The target is an HTH cro/C1-type domain-containing protein from Fusobacteriales, and the sequence used here may be just one domain of it. The binding site is a mostly helical surface toward its C-terminal end, together with an adjoining loop.

Target sequence: MVNKNLLKSKLALNGYTQKALAEKIEMPVPTLTQKINNLLPFKTTEIGKIQNELKLSNDDVVEIFIKGV

Starting binder, a 91-residue minibinder: SEEEEEEEELEDELERAFQELKQKIQEVGEKVPPEEYQIVIKKLKEVLTIIQAALQAAEKGKNAKKELKKAVRLVKELKFFLDKILKRFAN

Folding the sequences together gives this model.
């Protein structure tokens, strides 16, 4: 499961709302909400785009999307 | 074109291999001692760099075939490494 709290903290650090992130990565807002709430999985392409937008380290990617909670 | 079709097939293969790797990482995290798990995580971070490079090349429409093939190979090799680790600690 995605670590929702850590992802939200990275959003806040970068000044993003979930809506703003969704627009940047060209994902419908409802789809992003479902994925953050673990109703749909993130694809590798989506993780990559989020990593670029939020300037996530590979440590961050592992903790948020791979290990999760 | 034939090149674009091959790249799309490699991207699909990378996605499938990555999802299998992710599931295996979670299984390793449950069963393997912390010291061995840290080795696995270090290898995963190295592979993530290669995955990111391949996906960026594909997104930009450049010839990404070489990078995608490398990413798929490394993901599958890491998954095989994890299979061996899991057998070692299964008992």
């Amino acid at each position: 499961m995605v670590n929702k709290n850590l992802l939200k903290s990275k959003l806040a650090l970068n000044g993003y709302t979930q809506k703003a992130l969704a627009e940047k990565i060209e994902m419908p807002v409802p789809t992003l909400t479902q994925k953050i709430n673990n109703l749909l999985p993130f694809k590798t392409t989506e993780i990559g785009k989020i990593q670029n937008e939020l300037k996530l380290s590979n440590d961050d990617v592992v903790e948020i999307f791979i290990k999760g909670v | 074109s034939e090149e674009e079709e091959e790249e799309e097939e490699l991207e699909d293969e990378l996605e499938r291999a990555f999802q299998e790797l992710k599931q295996k990482i979670q299984e390793v995290g449950e069963k393997v001692p912390p010291e061995e798990y840290q080795i696995v995580i270090k290898k995963l971070k190295e592979v993530l760099t290669i995955i990111q490079a391949a996906l960026q090349a594909a997104e930009k429409g450049k010839n990404a075939k070489k990078e995608l093939k490398k990413a798929v190979r490394l993901v599958k090799e890491l998954k095989f490494f994890l299979d061996k680790i899991l057998k070692r600690f299964a008992n």

The binder's first helix reaches the target's loop at Phe42 and Lys43, the helix beginning at Thr44, and Ile66. Its second helix lies across the target's Gly48, Asn52, Asn58, Asp59, Val61, Val62 and Lys67. All structures and effects on binding described here come from computation, not measurement. Each variant is compared with the parent sequence, meaning the best design up to that point.

The first variant combines binder Glu15 to Lys with Tyr37 to His. Glu15 rests against the target's Lys43 and hydrogen-bonds to both the backbone and side chain of Thr44, while Tyr37 touches the target's Lys67. Predicted affinity falls sharply, and the binder has no reliable placement. A positive charge beside Lys43 is a plausible cause, but the two edits cannot be separated.

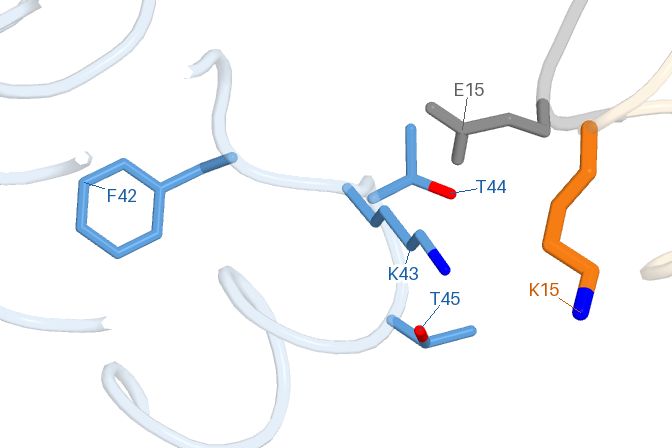
Binder Glu15 to Lys near target Phe42, Lys43, Thr44 and Thr45, with the old side chain gray, the new one orange and target residues blue. Each close-up shows one of several predicted models, with close polar atoms joined by dashes; some don't hold up in repeat predictions, and the text doesn't count them.

Binder Glu15 to Ser changes that same partner of the target's Lys43 and Thr44 on its own. The edit is predicted to diminish binding. Serine only grazes Lys43, Thr44 and Thr45, and new contacts from binder Glu11 to Thr45 and binder Leu14 to Thr44 do not compensate. The lost hydrogen bonds and negative charge probably matter.

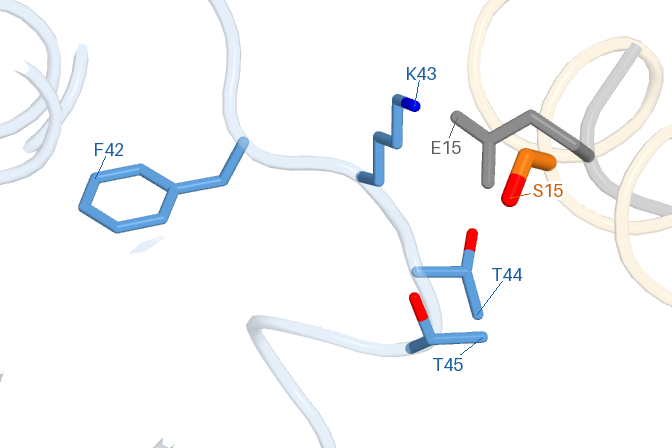
Binder Glu15 to Ser, with target Phe42, Lys43, Thr44 and Thr45.

Binder Lys22 lies against the target's Ile66, and the next edit is Lys22 to Asn. Predicted affinity is essentially unchanged, so the parent sequence stays. Asparagine makes only glancing contact with the target's Phe65 and Ile66, which suggests that the lysine's packing contributes little.

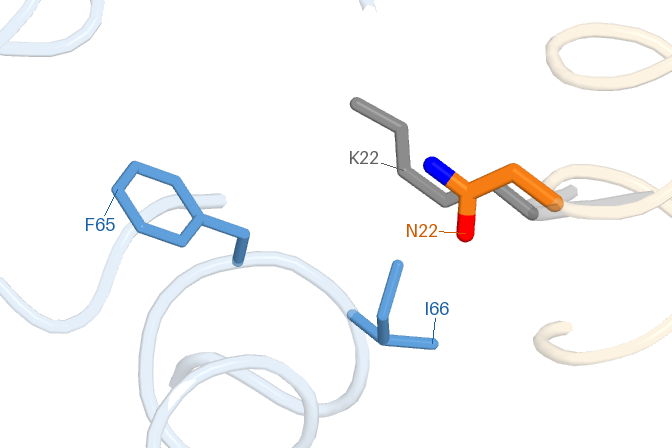
Binder Lys22 to Asn beside target Phe65 and Ile66.

In the second helix, Leu48 to Glu replaces a binder side chain that sits on the target's Asn58 and Val61. The result is a steep fall in predicted affinity, with no dependable model of the complex. Burying a carboxylate against valine would cost it its water and offer no countercharge, which is the likely problem.

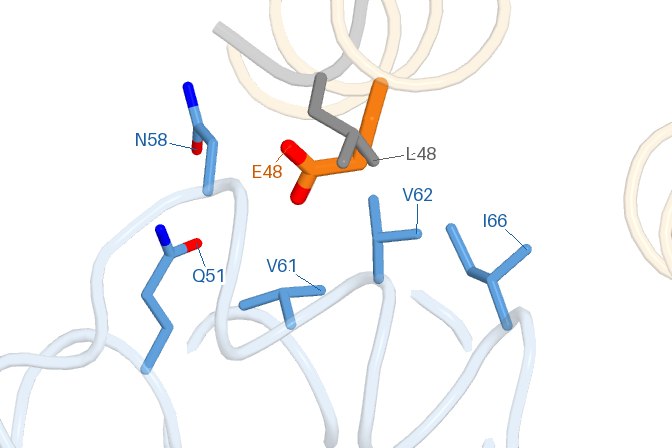
Binder Leu48 to Glu among target Gln51, Asn58, Val61, Val62 and Ile66.

Binder Leu44 to Asn alters a residue in contact with the target's Val62 and Ile66. Predicted affinity falls. Asparagine hardly reaches either one, although binder Lys45 picks up a contact with Val62. A short, polar amide seems a poor cover for these two hydrocarbon side chains.

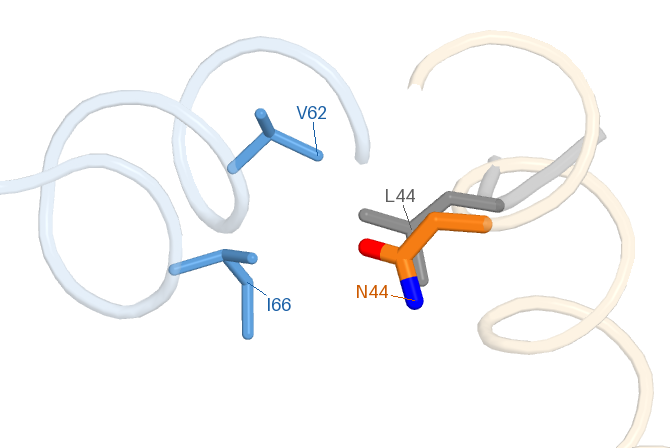
Binder Leu44 to Asn opposite target Val62 and Ile66.

Another variant pairs binder Lys45 to Ile with Gln52 to Tyr. Lys45 forms a salt bridge with the target's Asp59 and touches Asn58, to which its backbone also hydrogen-bonds. Gln52 lies on the target's Gly48 and hydrogen-bonds to that residue's backbone and to Asn52. Together the edits are predicted to diminish binding. Isoleucine keeps only the packing against Asn58, and tyrosine rests on the target's Thr44 and Gly48 without hydrogen bonds. Both positions give up polar interactions, so either could be responsible.

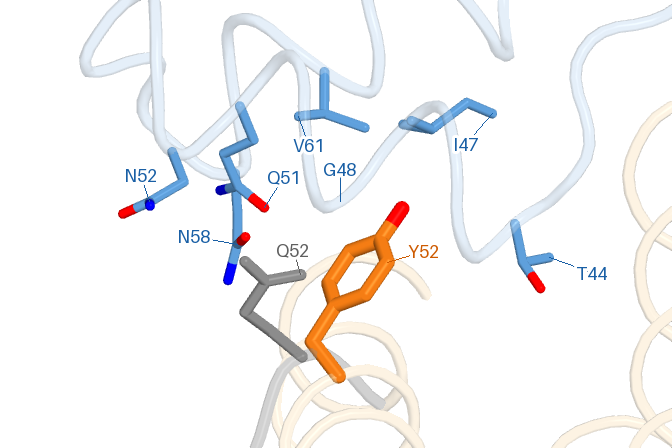
Binder Gln52 to Tyr, with target Thr44, Ile47, Gly48, Gln51, Asn52, Asn58 and Val61.

Binder Leu44 to Phe returns to the residue covering the target's Val62 and Ile66. Predicted affinity rises, and this variant becomes the parent sequence. Phenylalanine keeps both contacts, while binder Phe18 now reaches the target's Ile47 and binder Lys45 reaches Val62. The larger nonpolar side chain probably fills this part of the interface more completely.

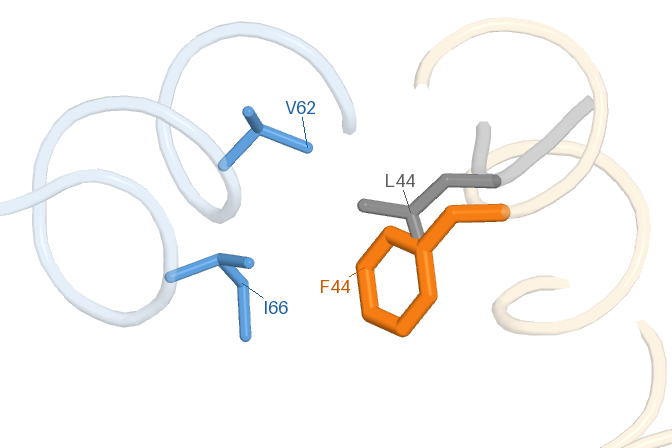
Binder Leu44 to Phe against target Val62 and Ile66.

With Phe44 in place, binder Glu15 to Ala removes the carboxylate that meets the target's Lys43 and Thr44. This is predicted to diminish binding greatly, and the binder's position becomes uncertain. Thr44 opens a helix, where exposed backbone NH groups typically welcome an acidic partner. A methyl group cannot serve that role, whereas serine's hydroxyl may have softened the earlier loss.

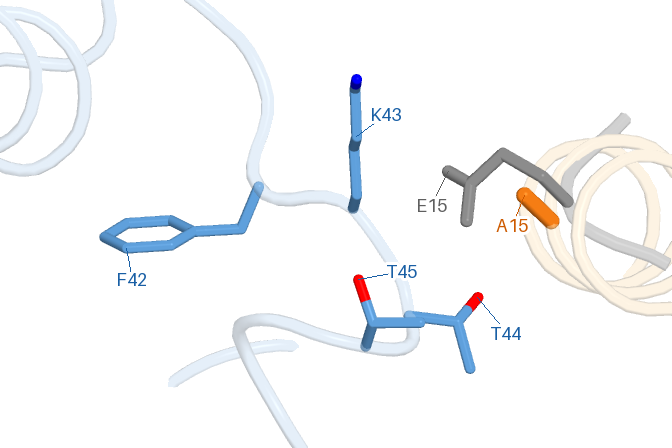
Binder Glu15 to Ala near target Phe42, Lys43, Thr44 and Thr45.

Binder Glu15 to His comes together with Tyr37 to Ser, changing the contact with the target's Lys43 and Thr44 and the one with Lys67. Predicted affinity falls a long way, and no trustworthy binding arrangement emerges. Losing the acid could be enough, judging by the alanine variant, so this says little about Tyr37.

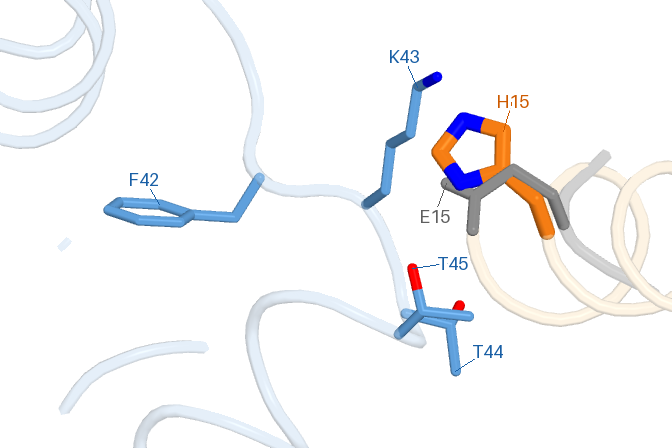
Binder Glu15 to His, with target Phe42, Lys43, Thr44 and Thr45.

Two isomer swaps follow in one variant, binder Ile25 to Leu and Leu48 to Ile. Ile25 touches the target's Ile66, and Leu48 its Asn58 and Val61. The pair is predicted to diminish binding. Both new residues keep those partners. Binder Ile41 loses contact with the target's Lys67, while binder Gln52 gains hydrogen bonds to the target's Gln51 and Gly48 backbone. These shifts do not clearly explain the result, though altered branching at either position may spoil the fit.

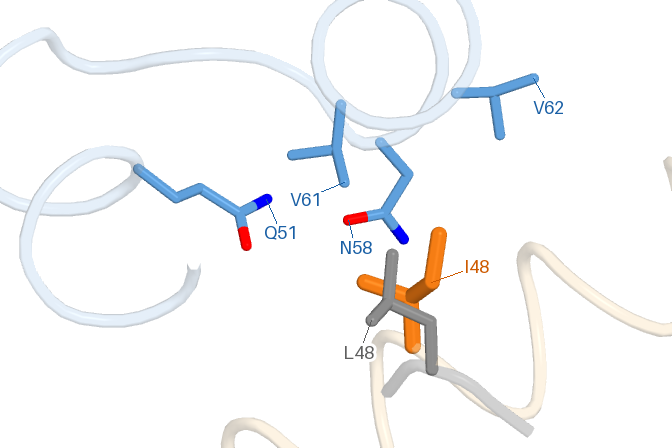
Binder Leu48 to Ile beside target Gln51, Asn58, Val61 and Val62.

Binder Gln19 hydrogen-bonds to the backbone of the target's Phe42, and binder Leu55 leans on its Thr44 and Thr45. One variant makes both Gln19 to Leu and Leu55 to Gly. Predicted affinity falls heavily, leaving the docking unresolved. Leucine's side chain cannot hydrogen-bond, and glycine both removes packing and tends to loosen a helix, so either or both may be at fault.

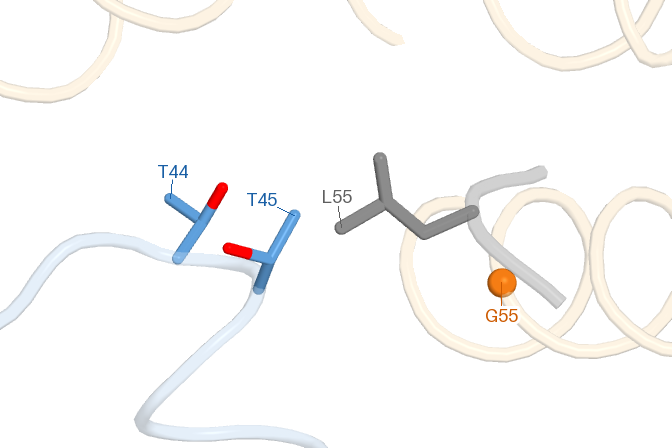
Binder Leu55 to Gly by target Thr44 and Thr45, with the variant superimposed on the parent's pose.

Binder Leu55 to Phe enlarges that same neighbor of the target's Thr44 and Thr45. Here predicted affinity falls. The ring touches both threonines, just as leucine does, so the contacts offer no explanation. It may simply fit less comfortably.

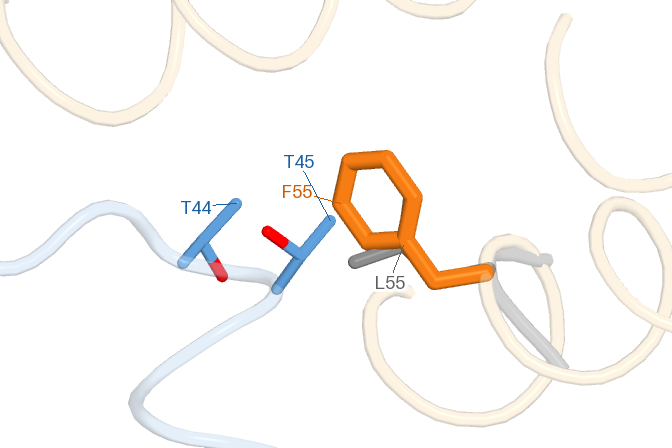
Binder Leu55 to Phe against target Thr44 and Thr45.

Binder Phe44 to Gln puts an amide where the ring meets the target's Val62 and Ile66. The swap is predicted to diminish binding. Glutamine just brushes the pair, binder Lys45 loses Val62, and binder Leu55 loses the target's Thr44. Taken with the asparagine variant, this suggests that the patch prefers a nonpolar partner.

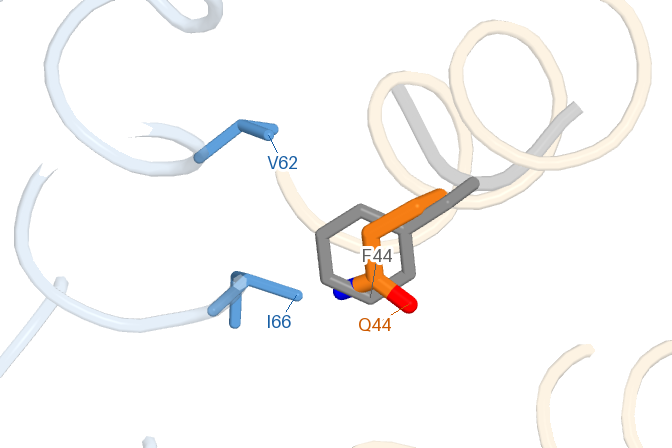
Binder Phe44 to Gln opposite target Val62 and Ile66.

In the first helix, binder Phe18 to His is combined with Ile25 to Gln. Phe18 spans the target's Thr44, Ile47 and Ile66, and Ile25 also touches Ile66. There is a large fall in predicted affinity, and the complex cannot be modelled with confidence. Both edits bring polar groups toward Ile66, probably weakening its hydrophobic cover, though their shares are unknown.

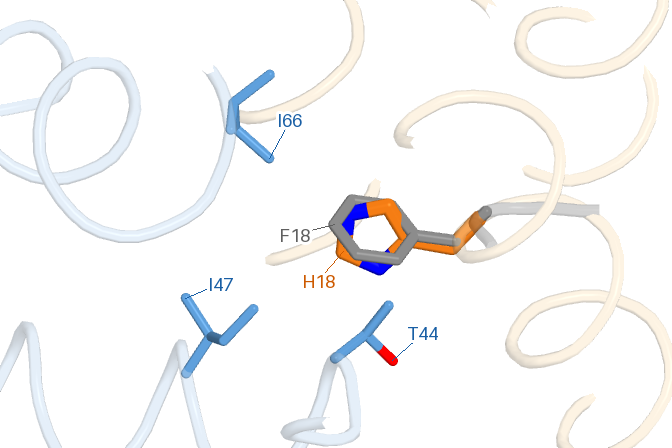
Binder Phe18 to His near target Thr44, Ile47 and Ile66, with the variant superimposed on the parent's pose.

Binder Lys45 to Asn shortens a side chain that touches the target's Asn58, Asp59 and Val62 and makes the salt bridge with Asp59. Predicted affinity falls. Asparagine still lies against Asn58, hydrogen-bonds to it through its own backbone, and forms a hydrogen bond with Asp59. That neutral bond apparently cannot replace lysine's charge and its reach to Val62.

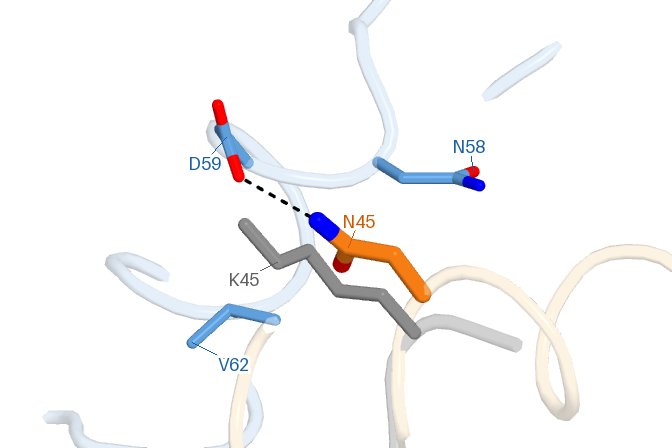
Binder Lys45 to Asn, with target Asn58, Asp59 and Val62.

Binder Phe18 to Ile exchanges the ring lying across the target's Thr44, Ile47 and Ile66 for a branched aliphatic group. The edit is predicted to diminish binding severely. Isoleucine retains only Thr44, and binder Gln19 loses its hydrogen bond to the target's Phe42 backbone. Being hydrophobic seems insufficient here without the ring's size and reach.

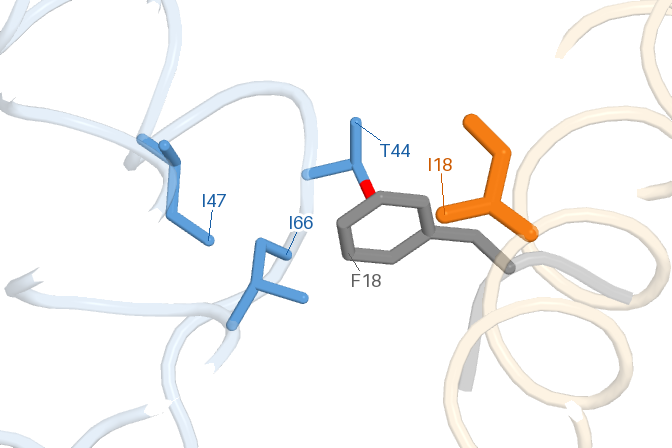
Binder Phe18 to Ile among target Thr44, Ile47 and Ile66.

Binder Glu15 to Tyr places an aromatic side chain at the contact with the target's Lys43 and Thr44. Predicted affinity falls steeply, and no convincing bound arrangement is found. Tyrosine has a hydroxyl, but it sits at the end of a bulky, uncharged ring and is probably badly placed to stand in for the carboxylate.

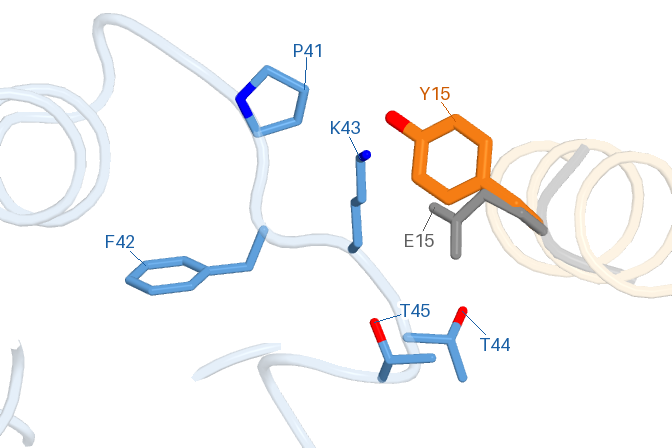
Binder Glu15 to Tyr near target Pro41, Phe42, Lys43, Thr44 and Thr45.

Binder Ile51 to Gln changes a second-helix residue that has no consistent contact with the target. The edit is predicted to boost binding, and it joins the parent sequence. The new glutamine lies against the target's Thr44, and neighboring binder Gln52 gains hydrogen bonds to the target's Gln51, Asn52 and Gly48 backbone. In exchange, binder Glu15 loses its bond to the Thr44 side chain, Phe18 loses the target's Ile66, and Leu55 loses Thr44. The added contact and polar network appear to outweigh those losses.

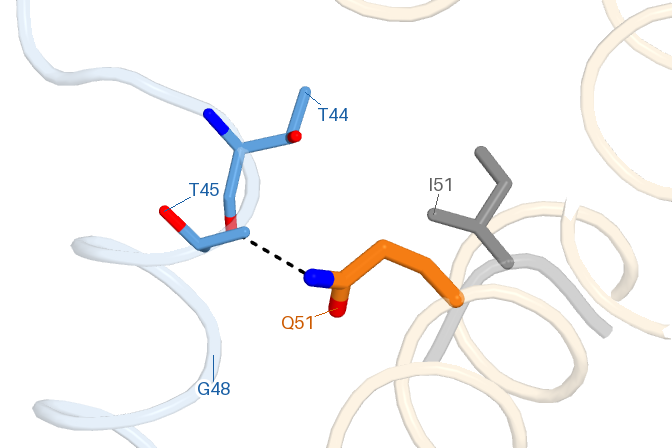
Binder Ile51 to Gln beside target Thr44, Thr45 and Gly48.

Binder Glu15 to Asp is paired with Phe44 to Met. In the parent sequence, Glu15 touches the target's Lys43 and hydrogen-bonds to the Thr44 backbone, while Phe44 covers Val62 and Ile66. Predicted affinity rises, and both edits are kept. Aspartate preserves the glutamate's interactions, methionine contacts Ile66 but not Val62, and binder Phe18 regains Ile66. A shorter acid and a flexible nonpolar side chain may let the helices settle better, but neither edit can be credited alone.

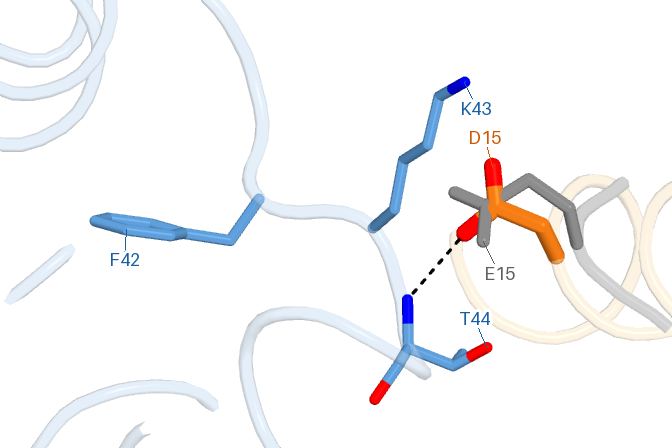
Binder Glu15 to Asp, with target Phe42, Lys43 and Thr44.

This variant is the best design overall, with a confidently modelled interface and a predicted affinity far above that of the starting binder. It differs from the start at Asp15, Met44 and Gln51, the last of which also hydrogen-bonds to the target's Thr44 backbone in this model.

Final sequence: SEEEEEEEELEDELDRAFQELKQKIQEVGEKVPPEEYQIVIKKMKEVLTIQQAALQAAEKGKNAKKELKKAVRLVKELKFFLDKILKRFAN

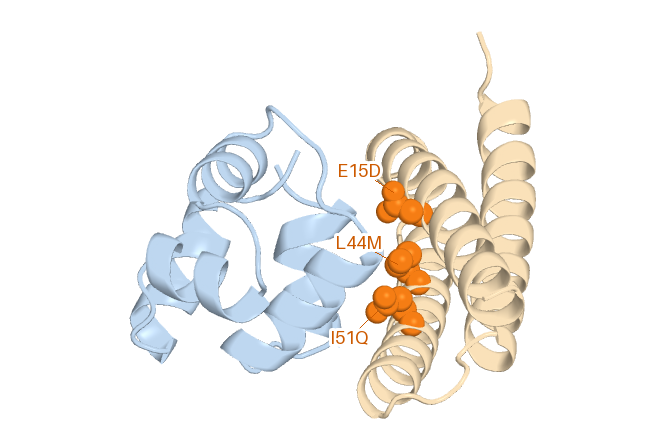
The whole final complex, with the target pale blue, the binder pale orange and side chains that differ from the start as orange spheres.

For this target, the predictions favor a hydrophobic center flanked by specific polar contacts. Binder position 15 wants an acid, Asp or Glu, beside the target's Lys43 and the Thr44 backbone. Position 18 wants phenylalanine's reach across the target's Thr44, Ile47 and Ile66. Position 44 suits a sizeable nonpolar residue facing Ile66, either Phe or, alongside Asp15, Met. Leucine is favored at 48, against the target's Asn58 and Val61, and over phenylalanine at 55. Around this center, the models favor Lys45 for its salt bridge to the target's Asp59, and glutamine at 51 next to the target's Thr44. Binder Gln19, Ile25, Tyr37 and Gln52 are reasonable to keep, though each was changed only alongside another edit, while position 22 tolerates asparagine.

The predictions argue against removing the acid at binder position 15, shrinking the ring at 18, or neutralizing the lysine at 45. They also disfavor amides at 44 and a negative charge at 48, where the target presents its hydrophobic Val61, Val62 and Ile66.